The target is a YruB-family glutaredoxin-like protein from Bacillota: MVKVYSMPDCPWCKKAKAYLNTKGIDYIDINVEKDIAGRKELLEISKEQNIPTININGNIIVGFDKDKIDEYLNL

The starting binder is a nanobody: QVQLVESGGGLVQAGGSLRLSCAASGFTRPILFMAWYRQAPGKEREWVAAIITADGSTKYADSVKGRFTISRDNAKNTVYLQMNSLKPEDTAVYYCYVLSFGPYWGQGTQVTVSA

Here is the predicted structure of the unmutated complex.
Amino acid sequence: MVKVYSMPDCPWCKKAKAYLNTKGIDYIDINVEKDIAGRKELLEISKEQNIPTININGNIIVGFDKDKIDEYLNL
Amino acid sequence: QVQLVESGGGLVQAGGSLRLSCAASGFTRPILFMAWYRQAPGKEREWVAAIITADGSTKYADSVKGRFTISRDNAKNTVYLQMNSLKPEDTAVYYCYVLSFGPYWGQGTQVTVSA
Repeated sequence: MVKVYSMPDCPWCKKAKAYLNTKGIDYIDINVEKDIAGRKELLEISKEQNIPTININGNIIVGFDKDKIDEYLNL
Repeated sequence: QVQLVESGGGLVQAGGSLRLSCAASGFTRPILFMAWYRQAPGKEREWVAAIITADGSTKYADSVKGRFTISRDNAKNTVYLQMNSLKPEDTAVYYCYVLSFGPYWGQGTQVTVSA
């Protein structure tokens, strides 16, 4: 299960989603701009509330961190 | 130009109160939430409280629940932190934080709570 907390027009969010798409990874896109419940989730799941935030099977990545994405997905 | 202007810090005796303010201006994209963080000497910066601008929902760190209140002026992008029943452990530099397309930090304001 991969979730991405993002805003559609956010440059780093776009880069993160583009990277996942390039790697053929299915993910759930949580638009925190309009999804208030998703925004509250973002506050709950990490100590550093930033976007993008990526949850890979319970492992939380704050920001676009390619090395951690690769690690948690065995890429 | 994005600006975060913090005020309200200072020296106070334990049990006292302070009110911090942060005026945010220059944002052209949606603000997701506004928050306060703090950093004590020799410690990592820690989240204190946040308010979601869309519905006014608030969330607090366990260490400040019941003592601190975050609020927002609806007429402007100004966030407040009312700090009551202050303890020496609350001594830290307090930072205003705004999340929009990315993180924005204030310069920090010192709060010192004496025994």

Numbering runs sequentially along each chain, without an antibody scheme. The site centres on a target helix bearing Arg39, Lys40 and Leu43, which the binder's CDR1 and CDR2 cover. CDR3 meets the target loops around Gln49 and Met7, the latter beside acidic Asp9 and Glu33.

The structures and binding effects, however plausible, are computed rather than measured. Each design is made from the baseline, the best design so far.

## Thr58→His

The binder's Thr58, in CDR2, has no stable contact with the target. Thr58→His seems favorable to predicted binding and joins the baseline. The histidine only grazes target Leu43, but binder Trp47 now meets target Lys47, and binder Lys59 hydrogen-bonds to the backbone of target Glu44. The benefit may therefore be indirect.

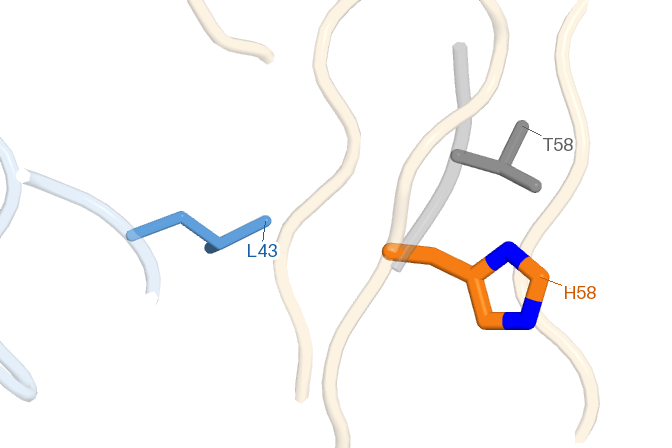
Thr58→His near target Leu43, with the old side chain gray, the new one orange and the target blue. Throughout, dashed lines are the polar contacts of just the one model drawn; the text counts only contacts that most of the models share.

## Leu99→Asn

The binder's Leu99, in CDR3, rests against target Asn50. Leu99→Asn greatly weakens predicted binding. No reliable bound arrangement emerges, but a polar amide is probably a poor substitute for leucine's hydrophobic surface.

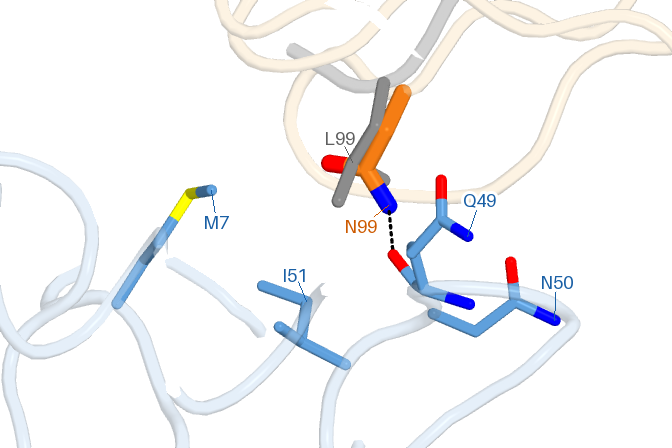
Leu99→Asn with target Met7, Gln49, Asn50 and Ile51.

## Arg29→Pro + Leu99→Ile

The binder's Arg29, in CDR1, forms salt bridges with target Asp9 and Glu33, while its Leu99 touches target Asn50. In predicted binding, this pair is a long step back from the baseline. The binder cannot be placed with confidence. Lost charge, a constrained loop or altered branching could each be responsible.

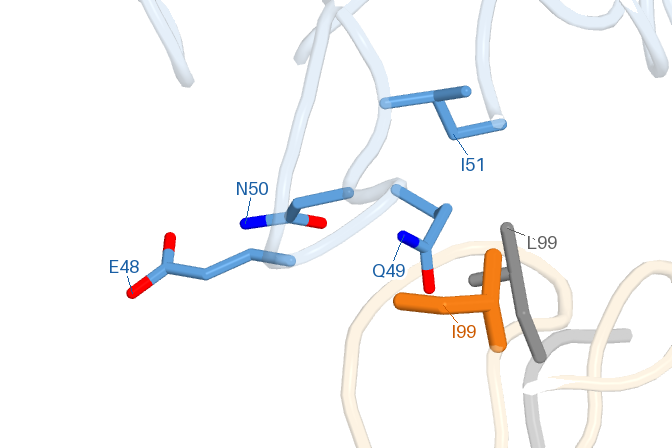
Leu99→Ile with target Glu48, Gln49, Asn50 and Ile51.

## Phe101→Arg

The binder's Phe101, in CDR3, covers target Met7, Asp9, Cys10 and Pro11. Phe101→Arg is worth a look because it hardly moves predicted binding. Arginine merely brushes target Met7 and Asp9, so attraction to this acidic patch may offset the lost packing. The baseline keeps phenylalanine.

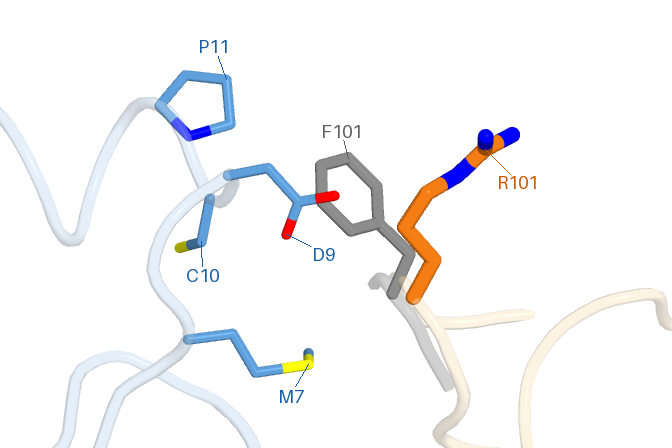
Phe101→Arg with target Met7, Asp9, Cys10 and Pro11.

## Ile52→Val

The binder's Ile52, in CDR2, sits against target Arg39, Lys40 and Leu43. Carrying Ile52→Val, the binder is predicted to hold the target more strongly, and this becomes the baseline. Valine keeps the same partners, and binder Asp55 now leans on target Lys40. Trimming a carbon perhaps lets the loop settle better against the helix.

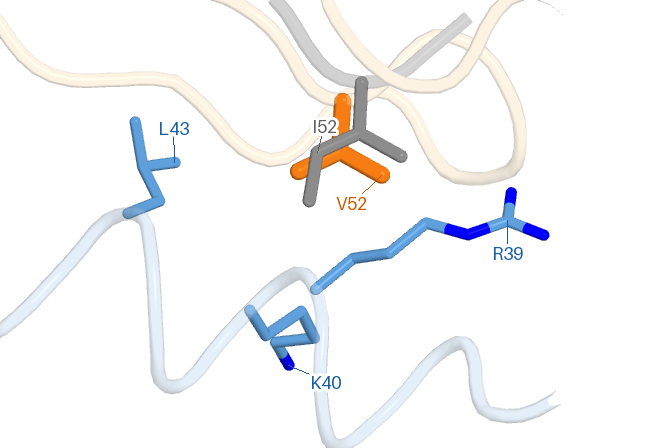
Ile52→Val with target Arg39, Lys40 and Leu43.

## Ser57→Gln

The binder's Ser57, also in CDR2, touches target Lys40. When Ser57→Gln is applied, binding is expected to weaken. Glutamine keeps that contact and also reaches target Leu43, so the contacts do not explain the loss.

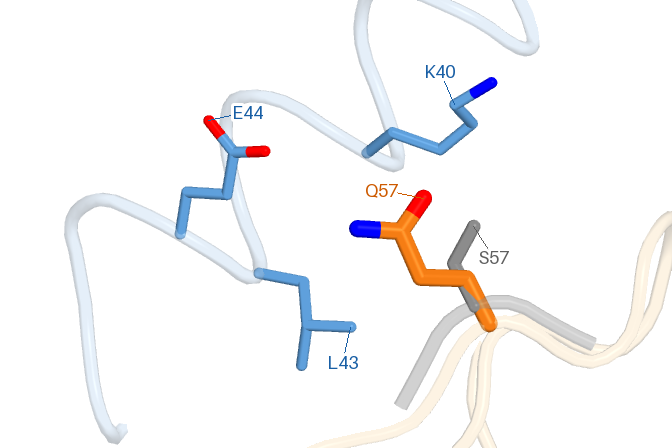
Ser57→Gln with target Lys40, Leu43 and Glu44.

## Ser57→Pro

Here the same serine beside target Lys40 becomes proline. The swap appears strongly unfavorable to predicted binding. Proline touches target Lys40 and Leu43, but binder Ala54 and Asp55 lose their packing against target Ile36 and Lys40, respectively. The rigid ring may distort the CDR2 turn.

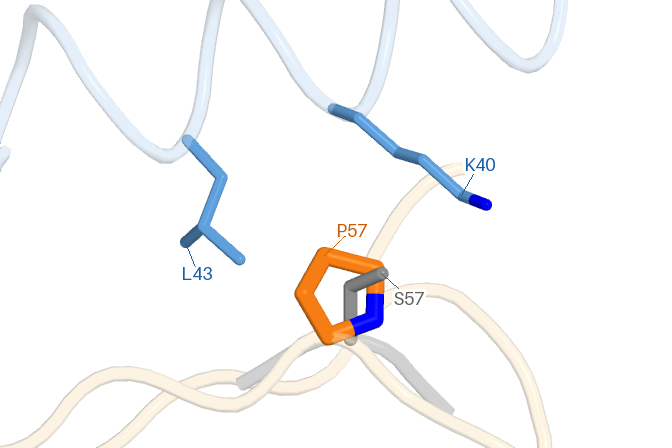
Ser57→Pro with target Lys40 and Leu43.

## Phe101→Thr

In this baseline, binder Phe101 lies over target Met7, Asp9 and Cys10. Phe101→Thr weakens modelled binding. Threonine retains the first two partners but misses the cysteine. It plausibly gives up the ring's broad surface without offering arginine's compensating charge.

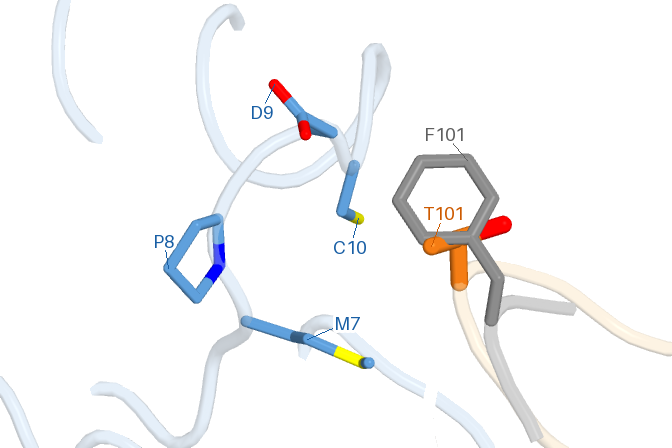
Phe101→Thr with target Met7, Pro8, Asp9 and Cys10.

## Ser57→Ile

The binder's Ser57, against target Lys40, now becomes isoleucine. For predicted binding, this is a large step backward. Isoleucine still meets the lysine, but binder Asp55 loses it, and binder Phe33 and Val52 come away from target Leu43. Branching close to the backbone may lever the binder off the helix.

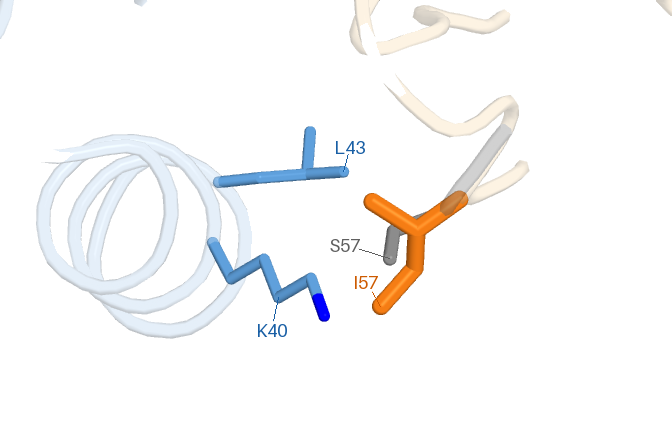
Ser57→Ile with target Lys40 and Leu43.

## Arg29→Asn + Lys59→His

The binder's Arg29 pairs with target Glu33, while its Lys59, in CDR2, touches target Leu43 and hydrogen-bonds to the Glu44 backbone. These swaps deserve attention because they severely impair predicted binding. There is no dependable model of the complex. Both shorten a long, positive side chain, and their effects cannot be separated.

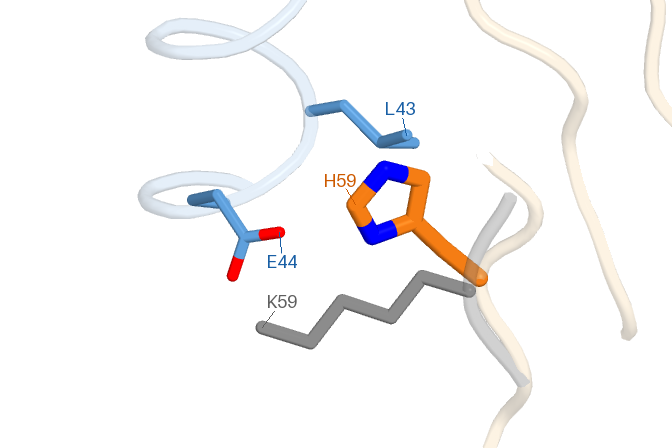
Lys59→His, laid onto the earlier design's pose, with target Leu43 and Glu44.

## Leu32→Phe + Phe33→Tyr

In CDR1, binder Leu32 contacts target Met7, Val32 and Arg39, and binder Phe33 nestles among target Arg39, Leu42, Leu43 and Gln49. With both swaps, the computed interaction is far weaker than the baseline's. Tyrosine hydrogen-bonds to the backbone of target Arg39 but loses Leu43, while the new phenylalanine trades target Val32 for Glu33. Binder Arg29 also loses its salt bridge. Added bulk at either position may be the cause.

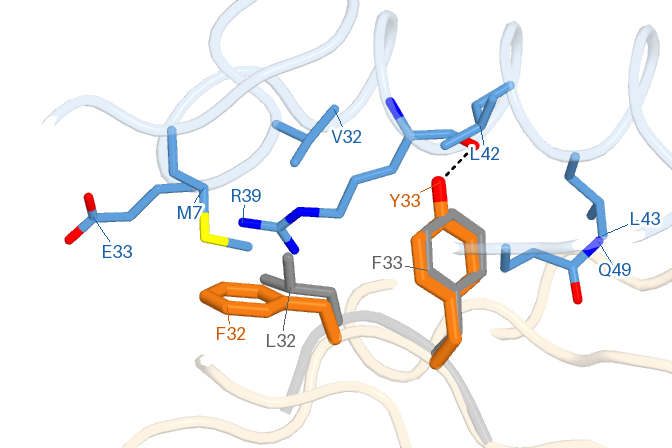
Leu32→Phe + Phe33→Tyr with target Met7, Val32, Glu33, Arg39, Leu42, Leu43 and Gln49.

## Phe33→Trp

This design changes only binder Phe33, lodged between the target's helix and its Gln49. With Phe33→Trp, binding is expected to weaken sharply. Tryptophan gains a hydrogen bond to the backbone of target Gln49, but both it and binder Val52 lose target Leu43. The larger ring probably does not fit the hollow.

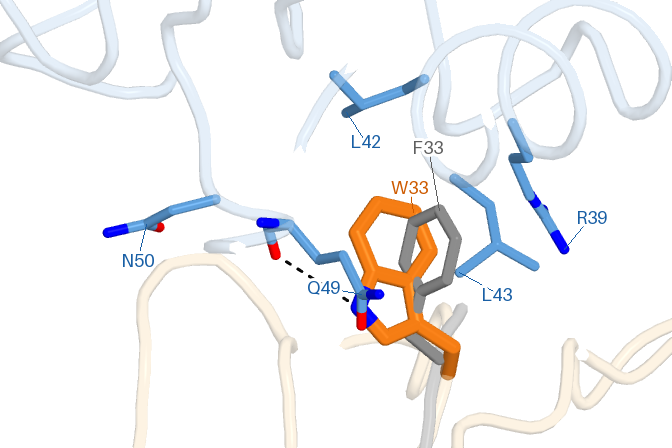
Phe33→Trp with target Arg39, Leu42, Leu43, Gln49 and Asn50.

## Arg29→Gln + Tyr97→Leu

The binder's Arg29 bridges to target Glu33, and its Tyr97, in CDR3, lies against target Gln49 and hydrogen-bonds to that residue's backbone. Together, the swaps look highly unfavorable to predicted binding. No trustworthy placement is found. Losing the charge, the tyrosine's hydrogen bond or both could account for it.

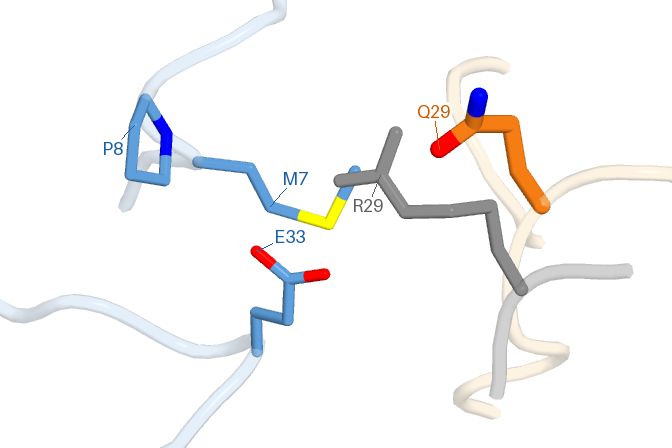
Arg29→Gln with target Met7, Pro8 and Glu33.

## Arg29→Phe

Now binder Arg29, the partner of target Glu33, changes alone. Arg29→Phe reduces predicted binding. The ring lies against target Met7 and Glu33, while binder Phe33 and Val52 lose target Leu43. Nonpolar contact apparently cannot replace the salt bridge.

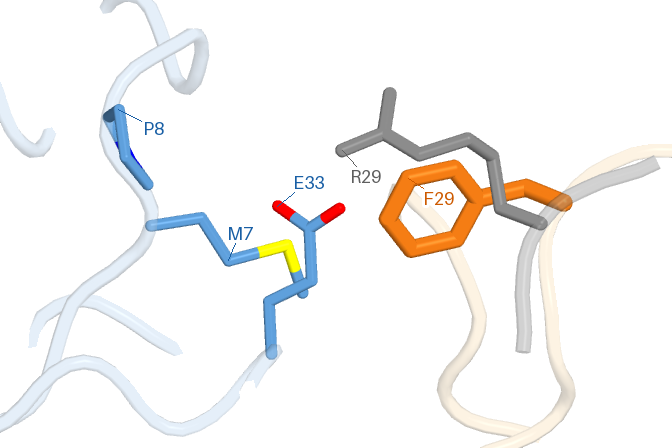
Arg29→Phe with target Met7, Pro8 and Glu33.

## Leu99→His

The binder's Leu99, against target Asn50, becomes histidine. In computed binding, this falls far behind the baseline. As with asparagine, the bound arrangement is uncertain, and the two results suggest that this spot tolerates polar side chains poorly.

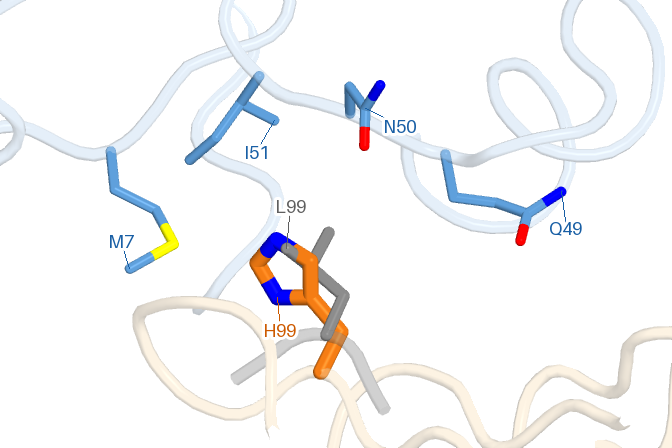
Leu99→His with target Met7, Gln49, Asn50 and Ile51.

## Ser57→Tyr

The binder's Ser57, touching target Lys40, gives way to an aromatic ring. Ser57→Tyr is of interest because it leaves predicted binding about the same. Tyrosine adds contact with target Leu43 and a hydrogen bond to Glu44, but binder Phe33 and Val52 lose that leucine. Gains and losses may cancel, and serine stays.

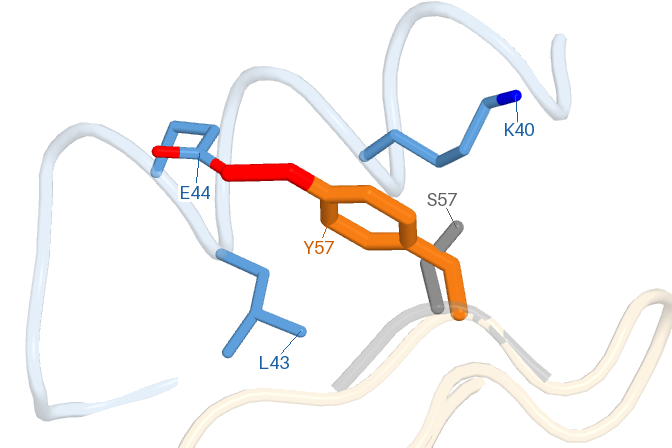
Ser57→Tyr with target Lys40, Leu43 and Glu44.

## Thr53→Phe + Asp55→Glu

In CDR2, binder Thr53 has no lasting target contact, and binder Asp55 leans on target Lys40. Carrying both swaps, the binder forms a stronger predicted interaction and becomes the baseline. Glutamate makes a salt bridge with target Lys40 and reaches Ile36, while phenylalanine finds no steady partner. The longer acid is the likelier contributor, but neither swap is tested alone.

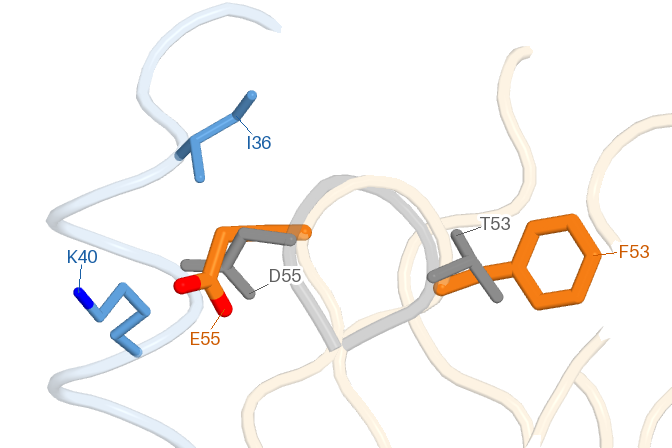
Thr53→Phe + Asp55→Glu with target Ile36 and Lys40.

## Ala50→Leu

The binder's Ala50, in CDR2, just skims target Leu43 and Gln49. Once Ala50→Leu is applied, binding is expected to weaken greatly. Leucine packs against both, but binder Phe33 loses target Leu43 and binder Val52 loses target Lys40. The larger side chain seems to displace its neighbours.

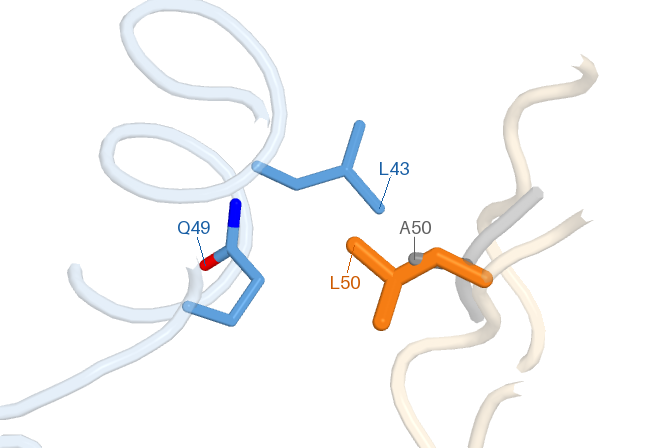
Ala50→Leu with target Leu43 and Gln49.

## Phe33→Leu + Leu99→Ile

The binder's Phe33 contacts target Arg39, Leu42, Leu43 and Gln49, and its Leu99 meets target Asn50. This combination seems very unfavorable to modelled binding. The new leucine misses target Arg39 and Leu42, while isoleucine keeps Asn50. An underfilled hollow is plausible, though Leu99→Ile also appeared in an earlier poor design and may share the blame.

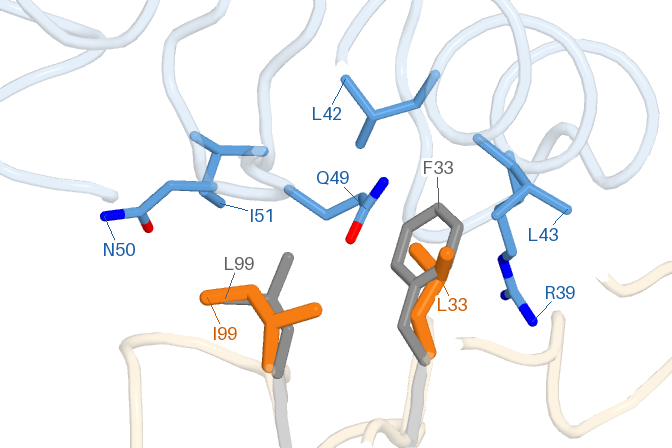
Phe33→Leu + Leu99→Ile with target Arg39, Leu42, Leu43, Gln49, Asn50 and Ile51.

## What the target wants

The best design carries Ile52→Val + Thr53→Phe + Asp55→Glu + Thr58→His: QVQLVESGGGLVQAGGSLRLSCAASGFTRPILFMAWYRQAPGKEREWVAAIVFAEGSHKYADSVKGRFTISRDNAKNTVYLQMNSLKPEDTAVYYCYVLSFGPYWGQGTQVTVSA

It is predicted to bind far better than the starting design, with moderate confidence in the modelled interface. Every retained swap lies in CDR2.

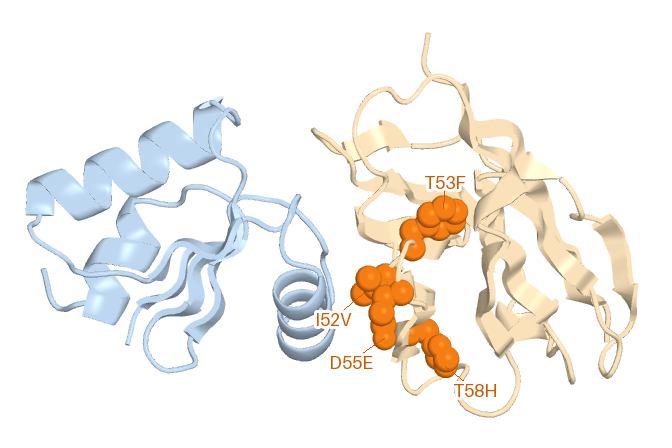
The whole final complex, with the target pale blue, the binder pale orange and the side chains changed from the start as orange spheres.

The predictions favor a close fit around target Leu43 and its helix, supplied by the binder's Phe33, a compact Val52 and a small Ala50. On either side they favor complementary charges: binder Arg29 against target Asp9 and Glu33, and binder Glu55, introduced together with Phe53, against target Lys40. The binder's Lys59 and Tyr97 hydrogen-bond to the target backbone and seem worth keeping, although each was changed only alongside another swap.

In the binder's CDR3, the predictions prefer leucine at 99 and accept phenylalanine or arginine at 101 more readily than threonine. In CDR2, histidine is favored over threonine at 58 despite little direct contact. Position 57 takes serine or tyrosine but not glutamine, proline or isoleucine, so size alone is no guide there.

The changes to avoid in the binder are polar residues at 99, loss of the positive charge at 29, and extra bulk at 33 or 50. In these models, a new hydrogen bond brings no net gain when it costs the existing packing around target Leu43.